# Mutating a nanobody against RNA polymerase subunit sigma-70

The target is RNA polymerase subunit sigma-70 from Bacillales, or possibly one domain of it: MNAQLIEKIIAGDQQAFRIIVDTYKQPLVSYLTYQTKDEELAKDIAQETFIKCYENLPKFKGGSFKAWLFRIAINQLIDFKRKHKEVATTLEETPSLCTPESVVIAKEQKELLQQWLITLDDKTRQIFILKYASNSTYEEIAETLQIPITEVRNRLYRTKIRLRKSKLKGDMNGELLID

Here is the starting nanobody, numbered sequentially rather than by an antibody scheme: QVQLVESGGALVQPGGSLRLSCAASGFTSRTINRRWYRQAPGKEREWVAAIWRSGGRTTYEDSVKGRFTISRDDARNTVYLQMNSLKPEDTAVYYCAAQVITSEDVRDGNVDHYHWGQGTQVTVSS

Computed backbone of the complex, before any changes:
Amino acid sequence: MNAQLIEKIIAGDQQAFRIIVDTYKQPLVSYLTYQTKDEELAKDIAQETFIKCYENLPKFKGGSFKAWLFRIAINQLIDFKRKHKEVATTLEETPSLCTPESVVIAKEQKELLQQWLITLDDKTRQIFILKYASNSTYEEIAETLQIPITEVRNRLYRTKIRLRKSKLKGDMNGELLID
Amino acid sequence: QVQLVESGGALVQPGGSLRLSCAASGFTSRTINRRWYRQAPGKEREWVAAIWRSGGRTTYEDSVKGRFTISRDDARNTVYLQMNSLKPEDTAVYYCAAQVITSEDVRDGNVDHYHWGQGTQVTVSS
């Protein structure tokens, strides 16, 4: 993100901030949708994220703007989960009541991916979603989560191995492996 | 409805000081910042300074940095612009503004909801 663009936004240029929203809205909503399993909630959190982004724009000191924005989003997600812990439980469907083994045979690849994502530890899941749902680079992921880039590389490498083993077991169903 | 009233404009000598005030009423919780703009004769309105709701941070246009200070008094809902070391090129009508943002507007990148005061004349003349 260009430092001149941020100066224009601070000076009140309306079109300059629209560039930020147009650039990051889709990857941000995609990331938050995988994190919440609820697209409408993801849109609401993204909305609050952009408000916080604008409010705190003078605090941006450099580095990746995308990483800085996504850190705001992660904080908004944590705040939402903390404030709505009982409500969040009510909003989620209970798989044991409404989704027996038939969820495993569901026709939507999105649900199968979500079930596989649950098998990952929390940090590895965040890295994976940032990489593939929001198209973040290894450097951006490392900056977003404040971890070494070598940890990002190692966790993604191990996750790819696990995915290949899972797809090899499922290959008998005629599904092609995805790289 | 948000109303902004500026005061404190005057004629001053070069090197002098002046403090502008902007009293506000009718604010919503979505006020993101308070700003000062100025418009010199024959020129476009230009941004001068802003005070941001988040952490009370201040930002300034380069030509006034170090000479002007924006501040606020939350109890009186008033924003100030302290202007020191005034120069003839600071001569302008000074406007205060409040920027308001709604959740719906931000989704589309629309941050253009401003409320403006009437302006106060500052003249720096030898």

Every structure and binding effect we look at is computed, and none is measured.

Round 1. We begin with the binder mutations R35I, R57Y and G109V. Arg35 in CDR1 hydrogen-bonds to the backbone of target Ile10, Arg57 in CDR2 rests on target Pro58 and Lys59, and Gly109 in CDR3 grazes the target around Phe17. The set is predicted to be very harmful. No reliable complex emerges, so we cannot assign blame, and the starting design remains the current lead.

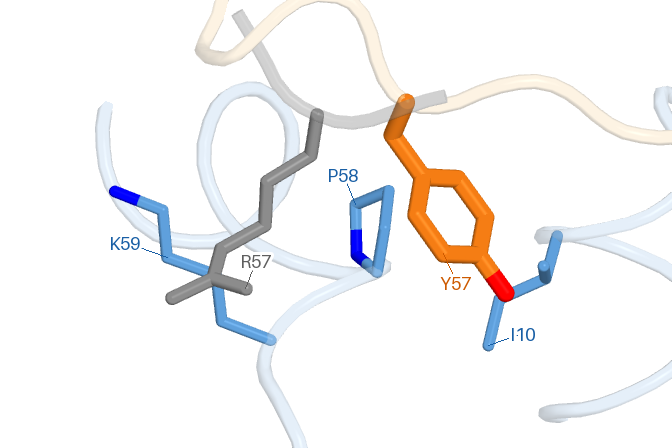
R57Y near target Ile10, Pro58 and Lys59, with the old side chain gray, the new one orange and target residues blue. Here and below, any dashes link polar atoms that lie close in one sampled model; the description keeps to bonds found in a majority of the models.

Round 2. Q99W, E104T and D108I all fall in CDR3. Gln99 hydrogen-bonds to target Tyr54, Glu104 has no lasting partner, and Asp108 makes a backbone hydrogen bond with target Arg18. We expect a much weaker binder. Its placement is uncertain, though tryptophan may be too bulky to stand in for glutamine.

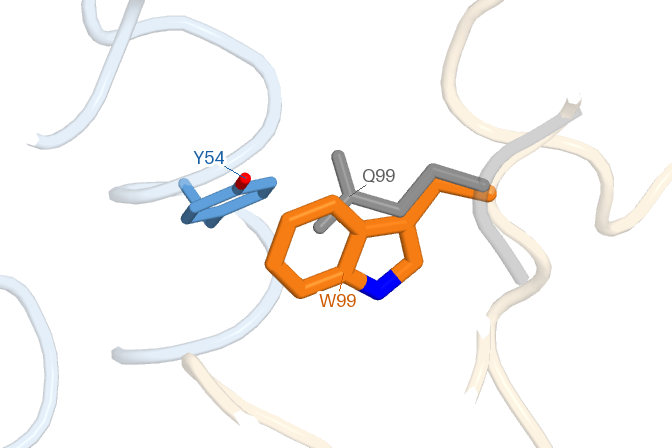
Q99W, overlaid on the earlier pose, beside target Tyr54.

Round 3. Next come R35H, S103Q and Y114T. Arg35 bonds to target Ile10, while CDR3's Ser103 and Tyr114 brush target Gln47 and Gly12, respectively. These mutations are expected to hurt badly. There is no dependable pose; perhaps histidine cannot match arginine's reach.

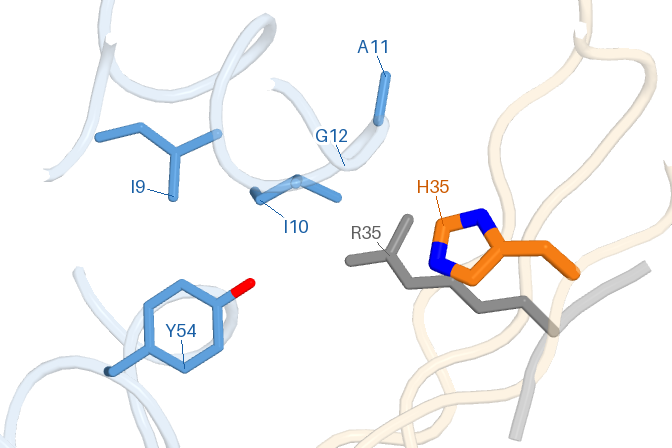
R35H near target Ile10, Ala11 and Tyr54.

Round 4. R35A and R107D replace the arginines that hydrogen-bond to target Ile10 and Gln47. The pair is predicted to be severely harmful, and the binding mode is unresolved. One possibility is that the new CDR3 aspartate repels target Asp44.

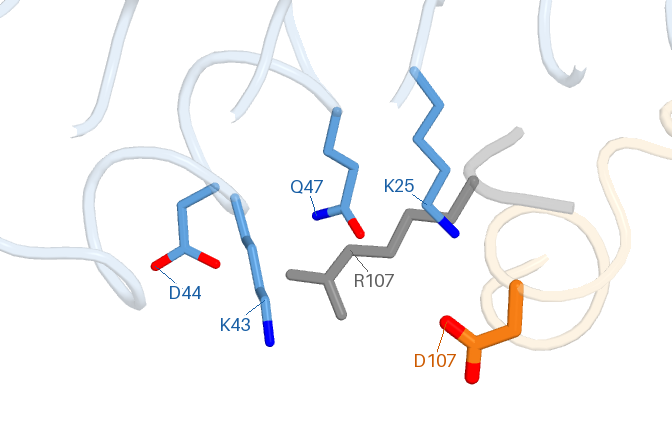
R107D on the earlier pose, with target Asp44 and Gln47.

Round 5. Consider R30H, W52L and D108E. Arg30 in CDR1 lies against target Ile51, Trp52 in CDR2 covers target Ile10, Tyr54 and Pro58, and Asp108 bonds to target Arg18. A far weaker binder is expected. No clear interface forms, and leucine may be too small to cover that nonpolar patch.

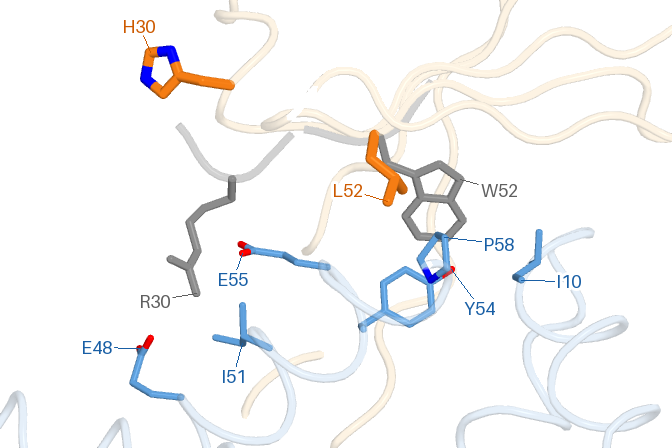
W52L and R30H on the earlier pose, with target Ile10, Ile51, Tyr54 and Pro58.

Round 6. Now take S54T and S103F. The binder's Ser54, in CDR2, touches target Glu55 and hydrogen-bonds to target Asn56, while Ser103 skims target Gln47. Together they are expected to hurt greatly. Either larger side chain could cause crowding, but without a trustworthy structure that is a guess.

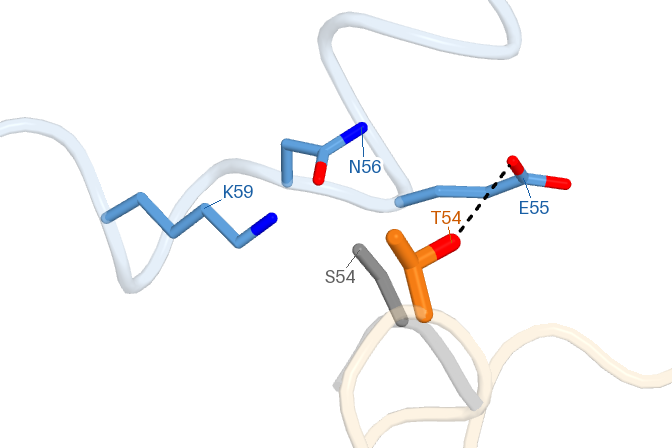
S54T beside target Glu55, Asn56 and Lys59.

Round 7. R35E and R57W change the arginine bonded to target Ile10 and the one near the positive charges of target Lys59 and Lys61. This is predicted to be highly harmful, with no settled pose. Glutamate cannot donate arginine's hydrogen bond, which may outweigh any relief from repulsion.

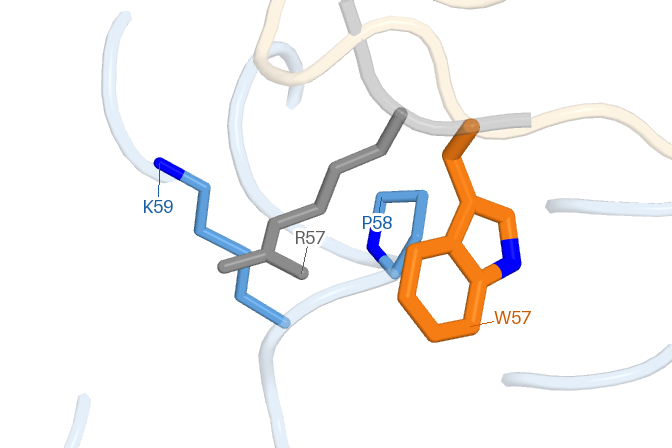
R57W beside target Pro58 and Lys59.

Round 8. With Q99F and D112L, we replace polar CDR3 residues that meet target Tyr54 and Gln14. The variant is expected to be a much weaker binder. Its contacts are uncertain, but losing Gln99's hydrogen bond could contribute.

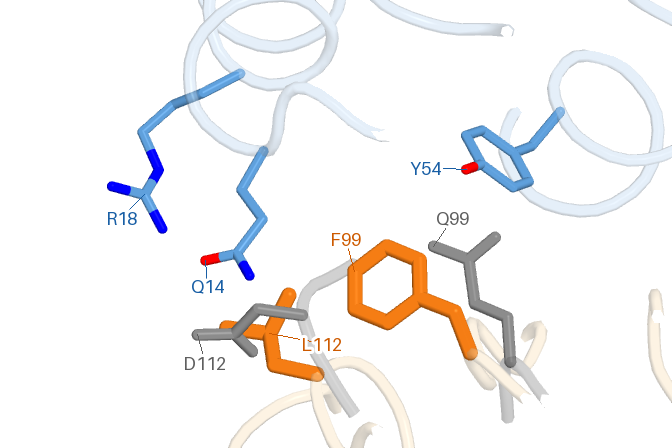
D112L and Q99F on the earlier pose, with target Gln14, Arg18 and Tyr54.

Round 9. Here we have R35F, S103K and V111A. Arg35 and Ser103 face target Ile10 and Gln47, and Val111 in CDR3 sits against target Phe17 and Tyr54. The trio is predicted to be very harmful and yields no convincing complex. Every Arg35 replacement so far has fared badly, although never on its own.

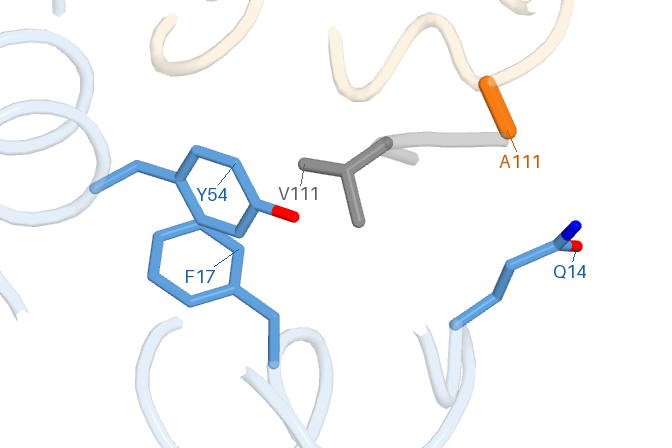
V111A on the earlier pose, with target Gln14, Phe17 and Tyr54.

Round 10. S103R and V111F enlarge the serine near target Gln47 and the valine on target Phe17 and Tyr54. We expect a far stronger binder, and this becomes the current lead. Arg103 lies along target Gln47 and forms a salt bridge with target Glu48. Phe111 leaves target Tyr54 to spread across target Gln14, Gln15, Phe17, Arg18 and Val21, with a backbone hydrogen bond to Gln15. Elsewhere, Trp52 takes over Arg35's bond to target Ile10, and Arg57 pairs with target Glu7. Charge pairing and broader packing plausibly explain the gain, but we cannot separate them.

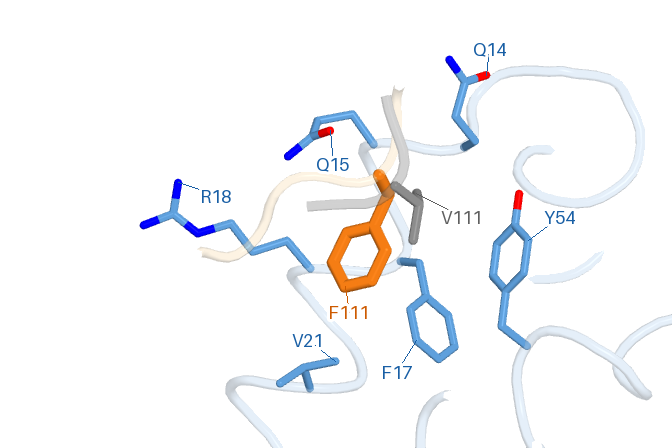
V111F among target Gln14, Gln15, Phe17, Arg18 and Val21.

Round 11. On that background come I32K, W52V and F111Y. Ile32 in CDR1 touches target Tyr54 and Glu55, Trp52 covers the patch around target Ile10, and Phe111 the one around target Phe17. The changes are expected to hurt severely, leaving no credible pose. Added charge or lost bulk beside target Tyr54 might be responsible, as might the new hydroxyl.

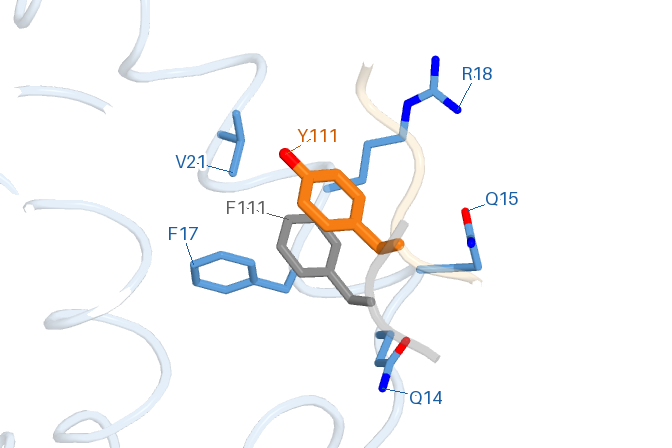
F111Y among target Gln14, Phe17, Arg18 and Val21.

Round 12. W52Y, Q99V and F111A shrink two binder residues touching target Tyr54 and the ring on target Phe17. A much weaker binder is expected. It cannot be placed reliably, possibly because too much contact surface disappears at once.

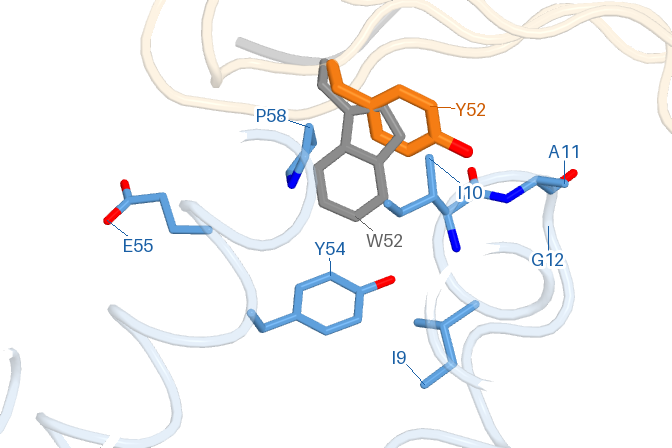
W52Y on the earlier pose, with target Ile10, Tyr54 and Pro58.

Round 13. R103S and F111L alter the binder's partners for target Glu48 and the Phe17 patch. The pair is predicted to be very harmful. Ser103 makes no steady contact, and Leu111 reaches only target Phe17 and Tyr54, as valine did. This suggests that the salt bridge, the aromatic ring or both matter.

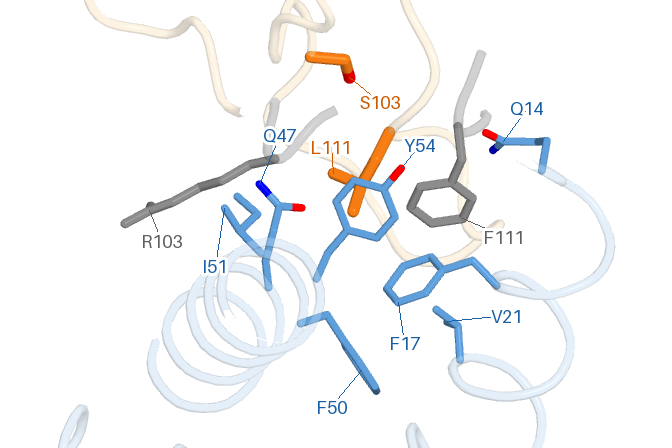
F111L and R103S with target Phe17, Val21, Gln47 and Tyr54.

Round 14. We turn to T59L and D112K. Thr59 in CDR2 rests on target Ala11, and Asp112 now only grazes target Gln14 and Gln15. These mutations are predicted to be harmless but no help, so the current lead stays. Leu59 keeps the Ala11 contact, framework Trp47 loses its own, and Lys112 brushes target Gln15. Such light contact may explain why charge reversal is tolerated.

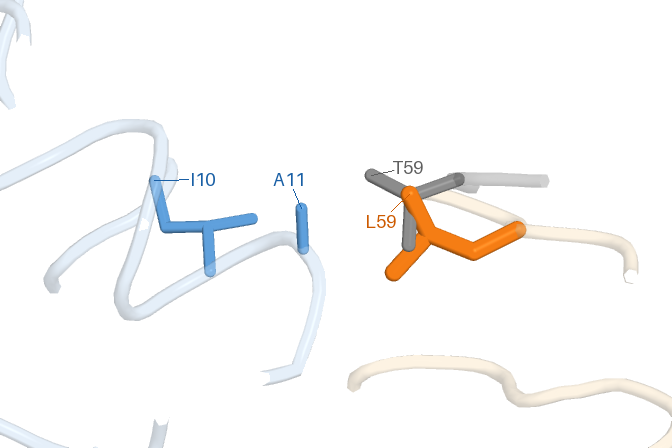
T59L beside target Ile10 and Ala11.

Round 15. Take T59F, T102F and Y114N. Thr59 meets target Ala11, Thr102 in CDR3 skims target Ile51, and Tyr114 now hydrogen-bonds to target Gln14. We expect this set to hurt a great deal. The geometry is unresolved, so crowding and loss of the tyrosine contact both remain possible.

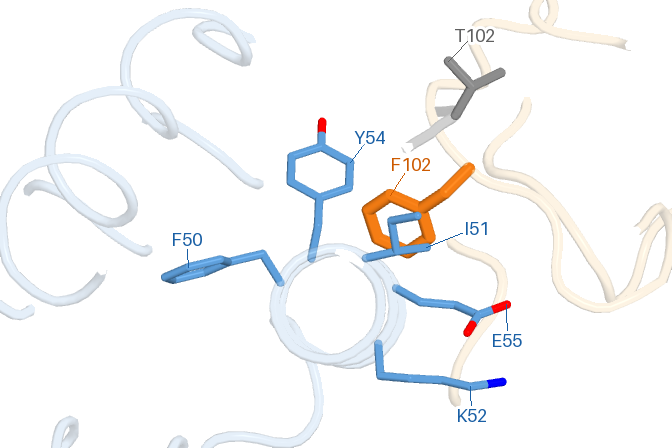
T102F on the earlier pose, near target Phe50, Ile51 and Tyr54.

Round 16. Next are S54A and V106I. The binder's Ser54 hydrogen-bonds to target Asn56 and Lys59, and Val106 in CDR3 nestles against target Gln47, Phe50 and Ile51. Predicted binding is about unchanged, and neither mutation is kept. Ala54 still touches both partners and Ile106 retains valine's contacts, suggesting that the serine hydroxyl is dispensable here.

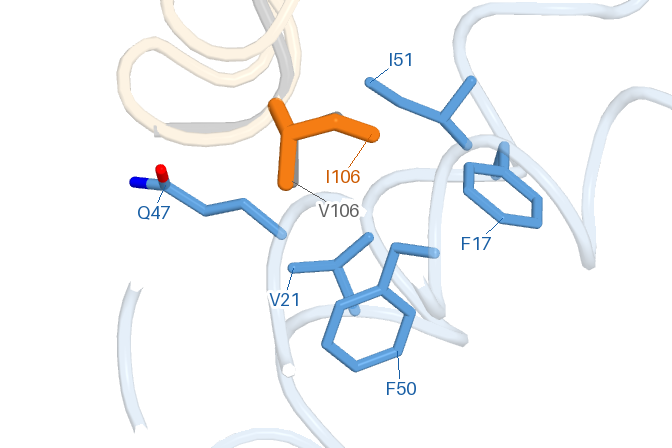
V106I against target Gln47, Phe50 and Ile51.

Round 17. Now consider G55D, I101L and D112N. Gly55 in CDR2 grazes target Lys59, Ile101 in CDR3 touches target Tyr54, and Asp112 brushes target Gln14 and Gln15. The combination is predicted to be helpful and becomes the current lead. Asp55 rests against target Lys59, Leu101 spans target Ile51 and Tyr54, and Asn112 settles on target Gln14. The hydrogen bond to target Ile10 passes from Trp52 back to Arg35. Closer packing and an acid near lysine may both contribute, though no mutation is isolated.

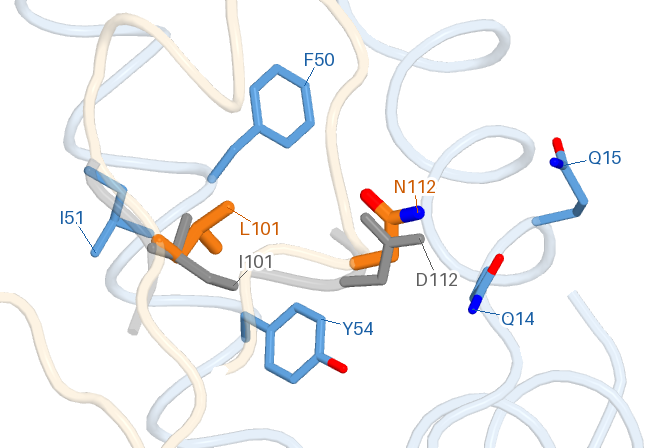
I101L and D112N with target Gln14, Ile51 and Tyr54.

The best design carries G55D, I101L, S103R, V111F and D112N, and is expected to be a far stronger binder than the start. Its modelled interface is confident, and here is its sequence: QVQLVESGGALVQPGGSLRLSCAASGFTSRTINRRWYRQAPGKEREWVAAIWRSDGRTTYEDSVKGRFTISRDDARNTVYLQMNSLKPEDTAVYYCAAQVLTREDVRDGNFNHYHWGQGTQVTVSS

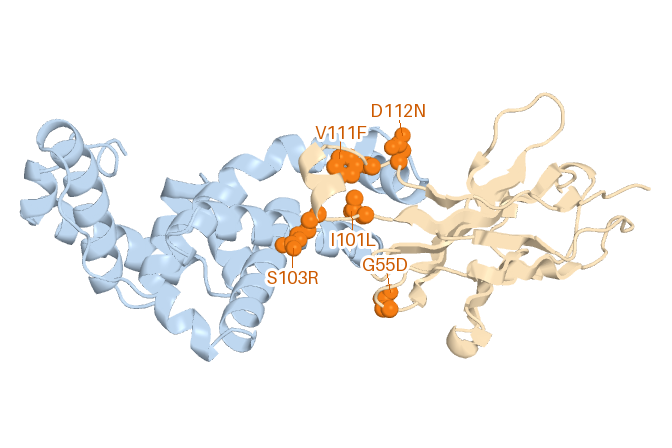
The final complex, with the target pale blue, the binder pale orange and side chains that differ from the start as orange spheres.

So what does this target want? The predictions favor nonpolar cover for its helices: binder Trp52 over target Ile10, Tyr54 and Pro58, Ile32 and Leu101 around target Tyr54, and valine or isoleucine at binder position 106 against target Phe50. The largest predicted gain pairs phenylalanine at 111, over target Phe17 and Val21, with arginine at 103, reaching target Glu48.

Around that core, they favor keeping Arg35 and Gln99 as hydrogen-bond partners for the target's Ile10 backbone and Tyr54. Binder position 112 accepts varied polar side chains, position 54 serine or alanine, and position 59 threonine or leucine. They disfavor replacing Arg35, making Gln99 nonpolar, and shrinking Trp52 or Phe111, although each warning rests on mutations made in combination.